The target is a DUF2690 domain-containing protein from Actinomycetes.

Target sequence: MRVLAASVATAGLLLLPATSAHAATAQPASTGPCYTSPSQKNCDRQDPIKQGCNADAVTVAGFTVTRPWGKIELRWSNHCKTNWTRFTAAYESTWAVNVERQSPHLQVGEAVEIAAGGQHYTDMVYAPGPAQACANDVNSDNGACTGYTK

Starting nanobody, numbered sequentially along the chain: QVQLQESGGGLVQAGGSLRLSCTASGRTSGIPAMGWFRQAPGKEREFVATVYSYSPSTDYADSVKGRFTISRDNAKNTVYLQMNSLKPEDTAVYYCAASRRFVLDEVSDVDYWGQGTQVTVSS

Modelled complex:
């Protein structure tokens, strides 16, 4: 009477195609003025999740710094034309985490306590041009920037 | 809590120079931006210059670009404003400011204020 075959066959293979769905894109849960009309005015200092810009976000290829103390990623939304920094701390400290647009100059970010293994992301800069991601431990010399995109 | 103490204000003739200092004390770790604002009589407090921790970048108000230079000494928790080619319109109370954010170019960005130091430029 009941068909049992429908749930089993696709579950194992779904791990491969379903896991790829986690990597690329999610539909925006919400949007804001930055998503609707990308610009410095609408995007600068705005939260990438609340604006809907994280839905198509990728880490820019070649703009990840990996160190024993942490990982710095320059994030990019092609829809919003925005950058922000995602930082993963290997140990607990106060970390200064920021994204920097080269021109017109703007830095966005903060000093924040991050637990070991914890992650922090900054608000955005509207940056169709060069930007970089940085993180620095305020209590040591551990720190780096990705360098500017082209 | 962070305390900011300015020094170096005074009276100077137009065309002259003055150097302001601001020393931060207290819980100064995690202050990524420090800078200067000023308030002329009867006017709103306005941005002058910002310097950042962990970056060589600086930002200036258009009215002071090329005349003022901001710098920092992280070992001393001190920020300097070198003011050259001073004009009577630079007469104001100059306030040291600090932010726990990397942005510091509007009054609303400021988390900590100094008490201010008077700069008077005579014609």
């Amino acid at each position: 009477m009941r068909v049992l075959a429908a749930s089993v066959a696709t579950a194992g293979l779904l791990l491969l195609p379903a896991t790829s769905a986690h990597a690329a894109t999610a539909q925006p849960a919400s949007t804001g003025p930055c998503y609707t009309s990308p610009s410095q005015k609408n995007c600068d200092r705005q939260d990438p999740i609340k604006q809907g810009c994280n839905a198509d976000a990728v880490t820019v290829a070649g703009f990840t710094v990996t160190r024993p103390w942490g990982k710095i990623e320059l994030r990019w939304s092609n829809h919003c034309k925005t950058n922000w920094t995602r930082f993963t701390a290997a140990y607990e400290s106060t970390w200064a985490v920021n994204v920097e647009r080269q021109s017109p100059h703007l830095q966005v970010g903060e000093a924040v306590e991050i637990a070991a293994g914890g992650q922090h992301y900054t608000d955005m800069v509207y940056a169709p041009g060069p930007a970089q991601a940085c993180a620095n431990d305020v209590n040591s010399d551990n720190g780096a920037c990705t360098g500017y995109t082209k | 809590q962070v305390q900011l103490q300015e020094s170096g204000g005074g009276l100077v003739q137009a065309g002259g120079s003055l150097r302001l200092s601001c020393t931060a004390s207290g819980r100064t770790s995690g202050i990524p931006a420090m800078g200067w604002f000023r308030q002329a009589p009867g006017k709103e407090r306005e941005f002058v210059a910002t310097v950042y921790s962990y970056s060589p970048s600086t930002d200036y108000a258009d009215s002071v670009k090329g005349r003022f230079t901001i710098s920092r000494d992280n070992a001393k928790n001190t920020v300097y404003l070198q003011m050259n080619s001073l004009k009577p319109e630079d007469t104001a109370v100059y306030y040291c400011a600090a932010s726990r954010r990397f942005v510091l170019d509007e009054v609303s960005d400021v988390d900590y204020w100094g008490q201010g130091t008077q700069v008077t430029v005579s014609s």

All structures and binding outcomes here are computed predictions, not measurements.

The first variant made the change Y54->D in the binder's CDR2, where the tyrosine lay against target residues A96, N136 and V138. In short, binding was likely much worse, and no reliable complex emerged. A small, charged aspartate was probably a poor cover for this partly nonpolar patch. The starting sequence remained the best design so far.

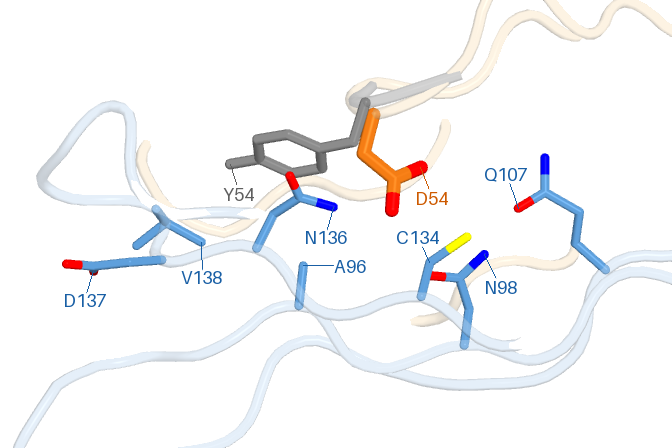
Y54->D overlaid on the earlier pose near target A96, N136 and V138, with the old side chain gray, the new one orange and target residues blue. Throughout, dashed lines are the polar contacts of just the one model drawn; the text follows the consensus of the predictions, so the two can differ.

The next variant combined S55->A and S57->Q in CDR2 with F102->V in CDR3. S55 had grazed the target's E100 and Q107, and S57 had hydrogen-bonded to its E100 and H105. F102 had rested on target A96, N98, Q107, G109 and E110, with a backbone hydrogen bond to G109. The complex was predicted to be far weaker than that of the starting design. Its arrangement was uncertain, and the loss could not be assigned to any one change.

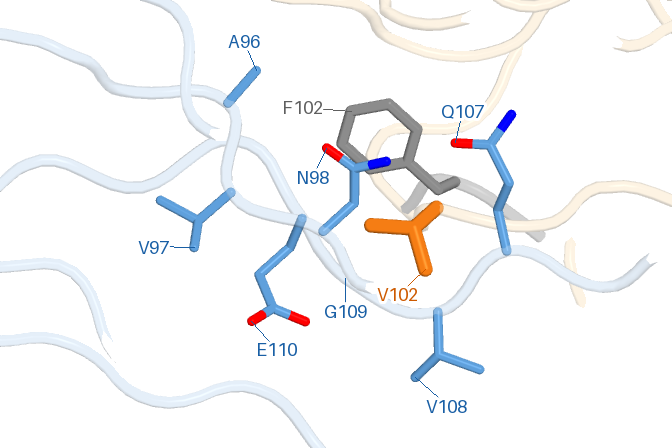
F102->V overlaid on the earlier pose, beside target A96, N98, Q107 and G109.

Another variant joined S57->I and F102->Y to D105->S, which removed a CDR3 aspartate that had formed a salt bridge with the target's R45. Incorporating the three was expected to reduce affinity sharply. No dependable binding geometry was found. Isoleucine lacked the serine's hydroxyl and serine lacked the aspartate's charge, so lost polar contacts were a plausible cause, though unproven.

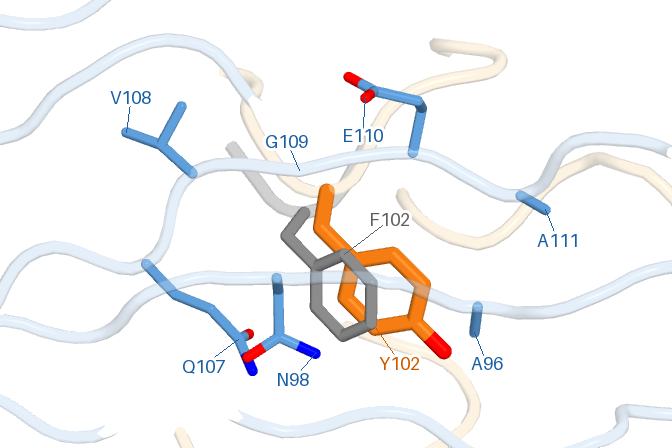
F102->Y near target A96, N98, Q107 and G109.

F102->T then altered the binder's broadly contacting phenylalanine alone. According to the prediction, this variant bound far worse than the starting design, with no well-defined placement on the target. Threonine could in principle make the same backbone hydrogen bond, which suggested that the large, flat ring itself mattered.

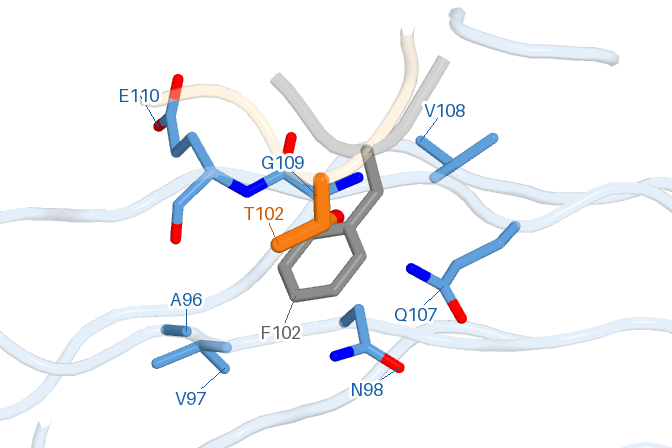
F102->T beside target A96, N98, Q107 and G109.

S55->K replaced the binder serine lying at the fringe of target E100 and Q107. The computed verdict was much worse binding, without a trustworthy pose. Although lysine might have paired with the glutamate, the position seemingly had too little room for a long side chain.

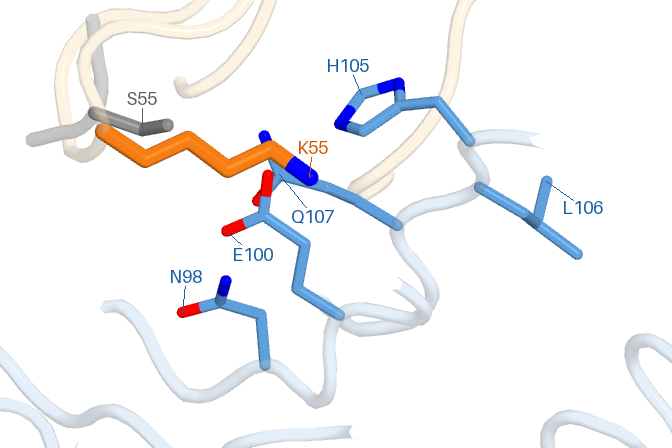
S55->K overlaid on the earlier pose, near target N98, E100 and Q107.

Y52->S, S57->A and F102->L were made together. The binder's Y52, in CDR2, had leaned on the target's H105 and Q107, next to the hydrogen bonds made by S57. For predicted binding, the combination was very harmful, and the complex could not be modelled with confidence. Two aromatic rings and the S57 hydroxyl had gone at once, leaving their separate costs unknown. The starting design still stood.

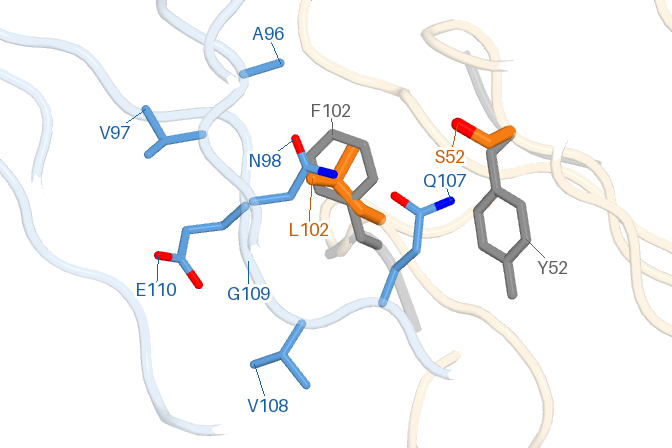
F102->L and Y52->S overlaid on the earlier pose, with target A96, N98, Q107 and G109.

R100->H changed a CDR3 residue whose backbone hydrogen-bonded to that of the target's A111. Put briefly, binding was likely better. Histidine kept the same bond and added no contact, so the interface offered no clear explanation, although a shorter, largely neutral side chain may have suited the loop. This variant became the best design so far.

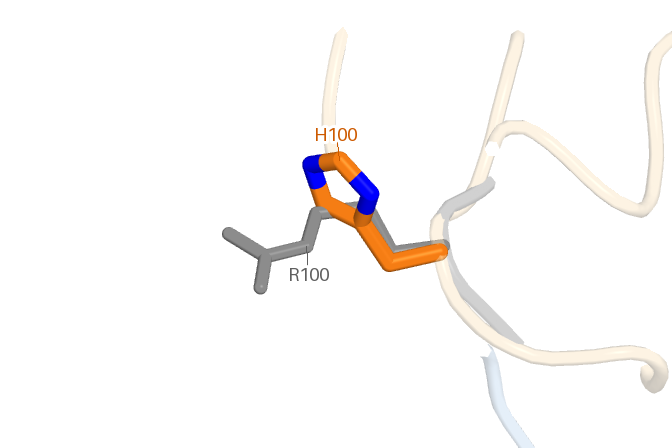
R100->H, with no target residue near enough to be drawn.

On that background came S29->P, Y52->F and Y54->F. The binder's S29, in CDR1, had touched target V138, while the tyrosines had covered the H105/Q107 and A96/N136/V138 patches. The modelled complex bound less tightly than the best design so far. F54 kept its contacts, but P29 only brushed target V138 and N139, and F52 only brushed Q107. Binder S57 lost its hydrogen bond to target E100 and its packing on H105, and binder D59 lost its hydrogen bond to H105. CDR2 appeared to have loosened, though no single change could be blamed.

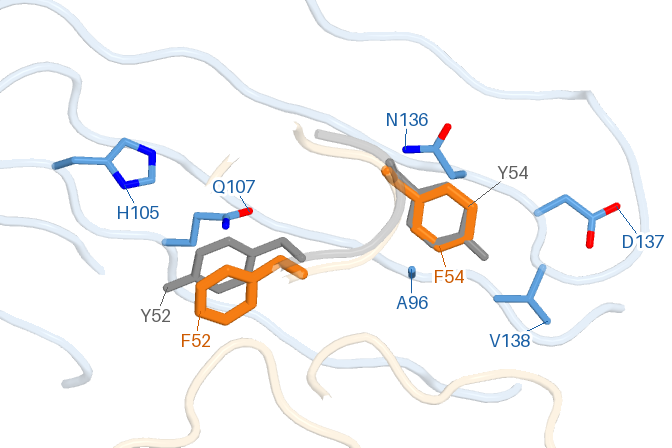
Y54->F and Y52->F with target A96, H105, Q107, N136 and V138.

G30->Y placed a ring in CDR1, where glycine had been in faint contact with target A111 and V138. Incorporating it was predicted to lower affinity. The tyrosine both packed against and hydrogen-bonded to the target's T94, but these gains perhaps failed to repay the loss of glycine's backbone freedom.

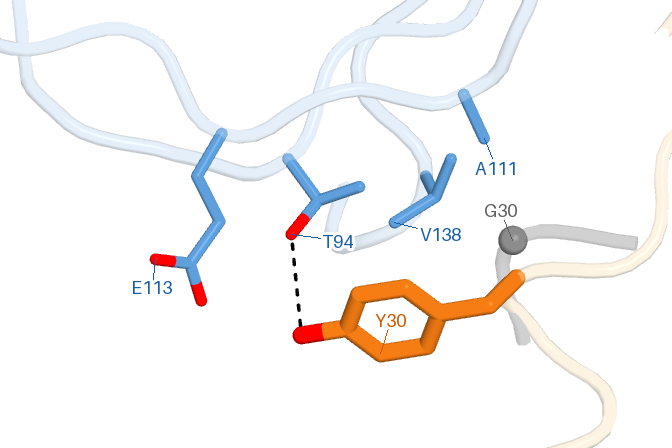
G30->Y near target T94, A111 and V138.

Y52->F by itself removed just the hydroxyl from the binder ring that lay on target H105 and Q107. The prediction had this variant binding far worse than the best design so far. Phenylalanine retained both contacts, while binder D59 stopped packing on H105. So small a difference did little to explain so large a drop.

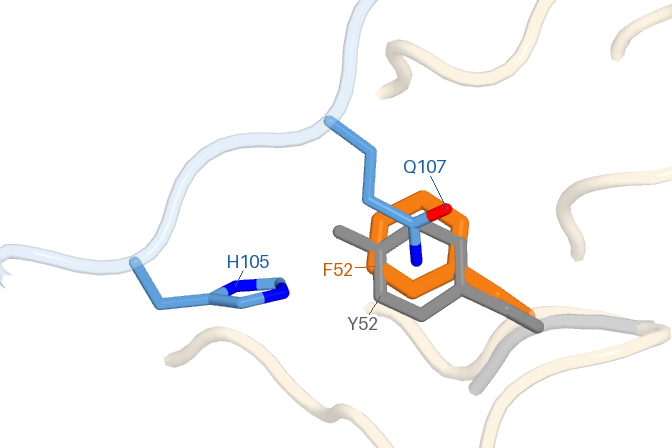
Y52->F against target H105 and Q107.

Y52->F and Y54->F were then combined with P32->V, at a CDR1 proline that had skimmed the target's A111. The computed call was better binding. Both phenylalanines kept the tyrosines' packing, and V32 lightly touched target A96 as well as A111. The same two rings had fared poorly alongside P29, so valine may have let CDR1 accommodate them, but it was never tested alone. All three changes were carried forward with H100.

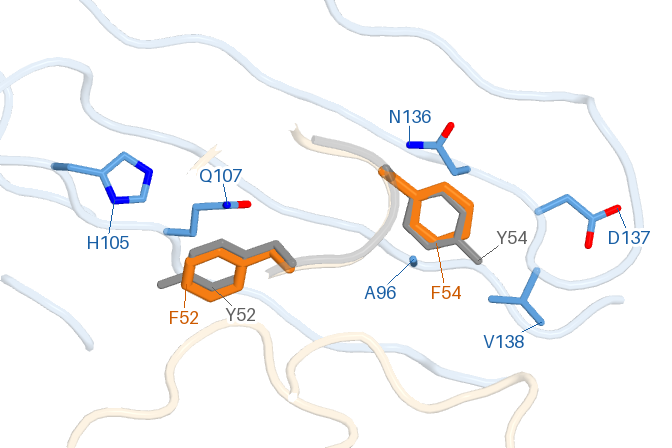
Y54->F and Y52->F in the V32 variant, with target A96, H105, Q107, N136 and V138.

S29->P was next made alone, at a binder serine now only marginally touching target V138 and N139. For modelled binding, it was inconsequential. Proline made the same slight contacts, as might be expected at a tolerant edge of the interface, and the serine was kept.

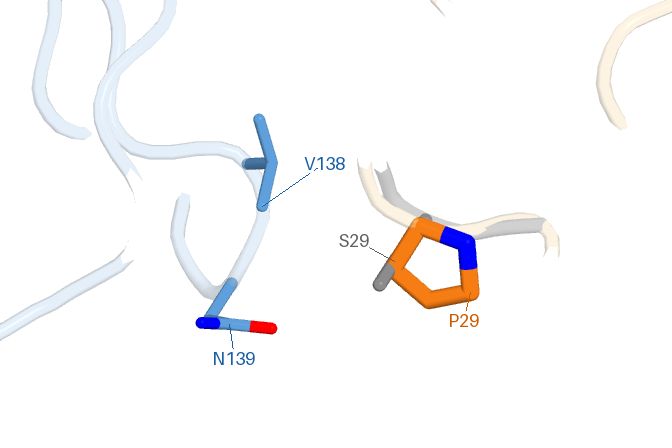
S29->P beside target V138 and N139.

A33->S changed a CDR1 alanine with no lasting contact to the target. The short answer was likely better binding. Serine made no steady contact either, but the binder's V103 gained a backbone hydrogen bond to the target's Q107. The effect was presumably indirect, perhaps through the seating of CDR3. This became the best design so far.

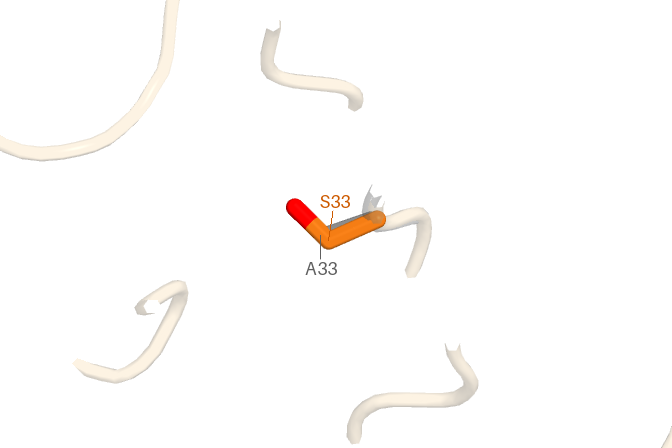
A33->S, with no target residue within drawing range.

S55->F replaced a binder serine that by now hydrogen-bonded to the target's Q107. The resulting complex was predicted to be far weaker than that of the best design so far. The ring reached target N98, C134 and C145, but binder F52 lost its packing on target H105, and binder S57 lost its hydrogen bonds to E100 and H105. As with lysine, bulk here probably displaced CDR2.

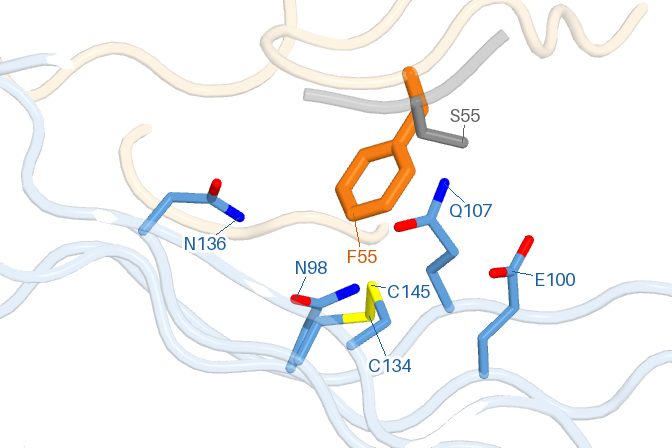
S55->F among target N98, Q107, C134 and C145.

F54->M exchanged the binder ring covering target A96, N136 and V138 for a flexible chain. Incorporating it was expected to reduce affinity. Methionine packed only on N136, and neighbouring S55 lost its hydrogen bond to target Q107. Taken with the aspartate result, this suggested that the patch needed an aromatic face, and that hydrophobicity alone was insufficient.

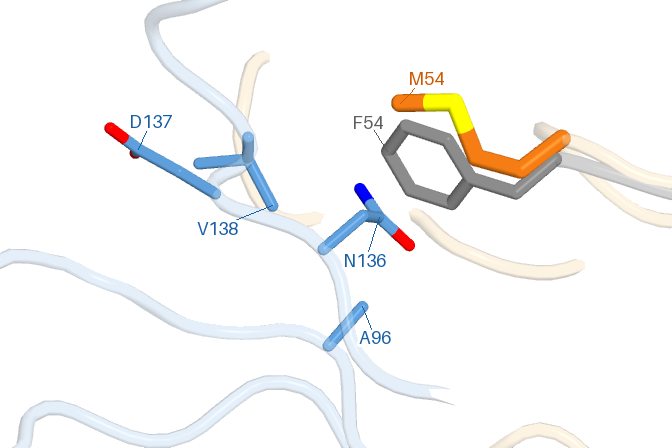
F54->M near target A96, N136 and V138.

F102->Y, on its own, added a hydroxyl to the binder ring spanning target A96, N98, Q107, G109 and E110. According to the prediction, the variant bound about as well as the best design so far. Tyrosine kept the backbone bond to G109 and all the packing except that on E110. Either ring apparently served, which cast suspicion on the other two changes in the earlier variant containing Y102, though the background had differed. F102 was retained.

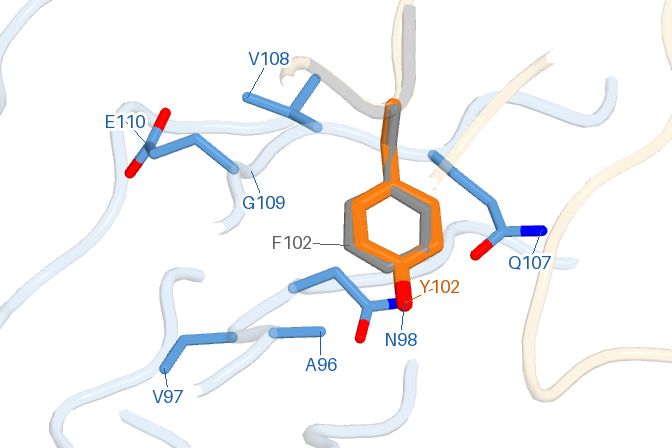
F102->Y against target A96, N98, Q107 and G109.

T58->R altered a CDR2 threonine in glancing contact with the target's H105. The predicted call was no real difference. Arginine made no persistent contact, probably pointing toward solvent, and was not adopted.

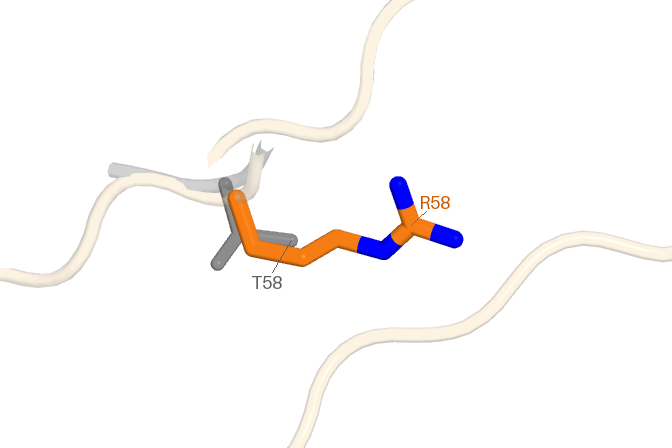
T58->R, with no target residue close enough to show.

The best design overall carried P32->V, A33->S, Y52->F, Y54->F and R100->H. It was predicted to bind far better than the starting nanobody, through a confidently modelled interface.

Final sequence: QVQLQESGGGLVQAGGSLRLSCTASGRTSGIVSMGWFRQAPGKEREFVATVFSFSPSTDYADSVKGRFTISRDNAKNTVYLQMNSLKPEDTAVYYCAASHRFVLDEVSDVDYWGQGTQVTVSS

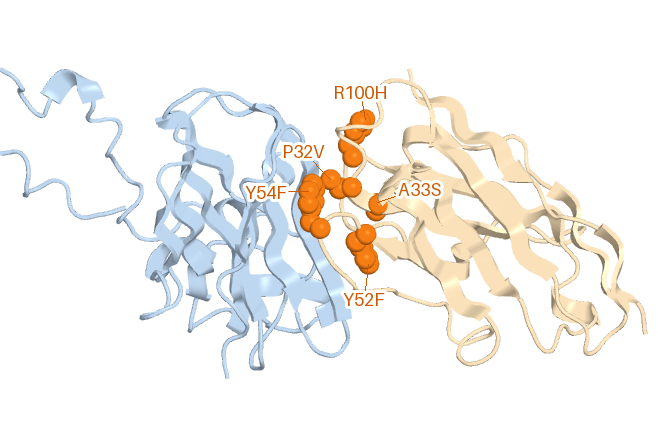
The whole final complex, with the target pale blue, the binder pale orange and side chains that differ from the start as orange spheres.

For this target, the predictions favored aromatic rings laid across its strands. Binder position 102 suited phenylalanine or tyrosine over target A96, N98, Q107 and G109, and position 54 suited a ring over A96, N136 and V138. Position 52 held a ring against target H105 and Q107, with phenylalanine favored only in the company of V32 and F54.

Small polar side chains completed the CDR2 contacts, with S55 bonding to target Q107, S57 to E100 and H105, and D59 to H105. In CDR3, the backbones of H100, F102 and V103 paired with target A111, G109 and Q107, respectively. Binder D109 kept a salt bridge to target R45, which also lay near the like charge of binder R101, though neither binder position was varied. H100 and S33 improved predicted binding without adding contacts of their own.

The predictions disfavored bulk at binder position 55, tyrosine at 30, aspartate or methionine at 54, and threonine at 102. New contacts were of no predicted benefit when they came at the expense of the CDR2 hydrogen bonds around the target's E100 and H105.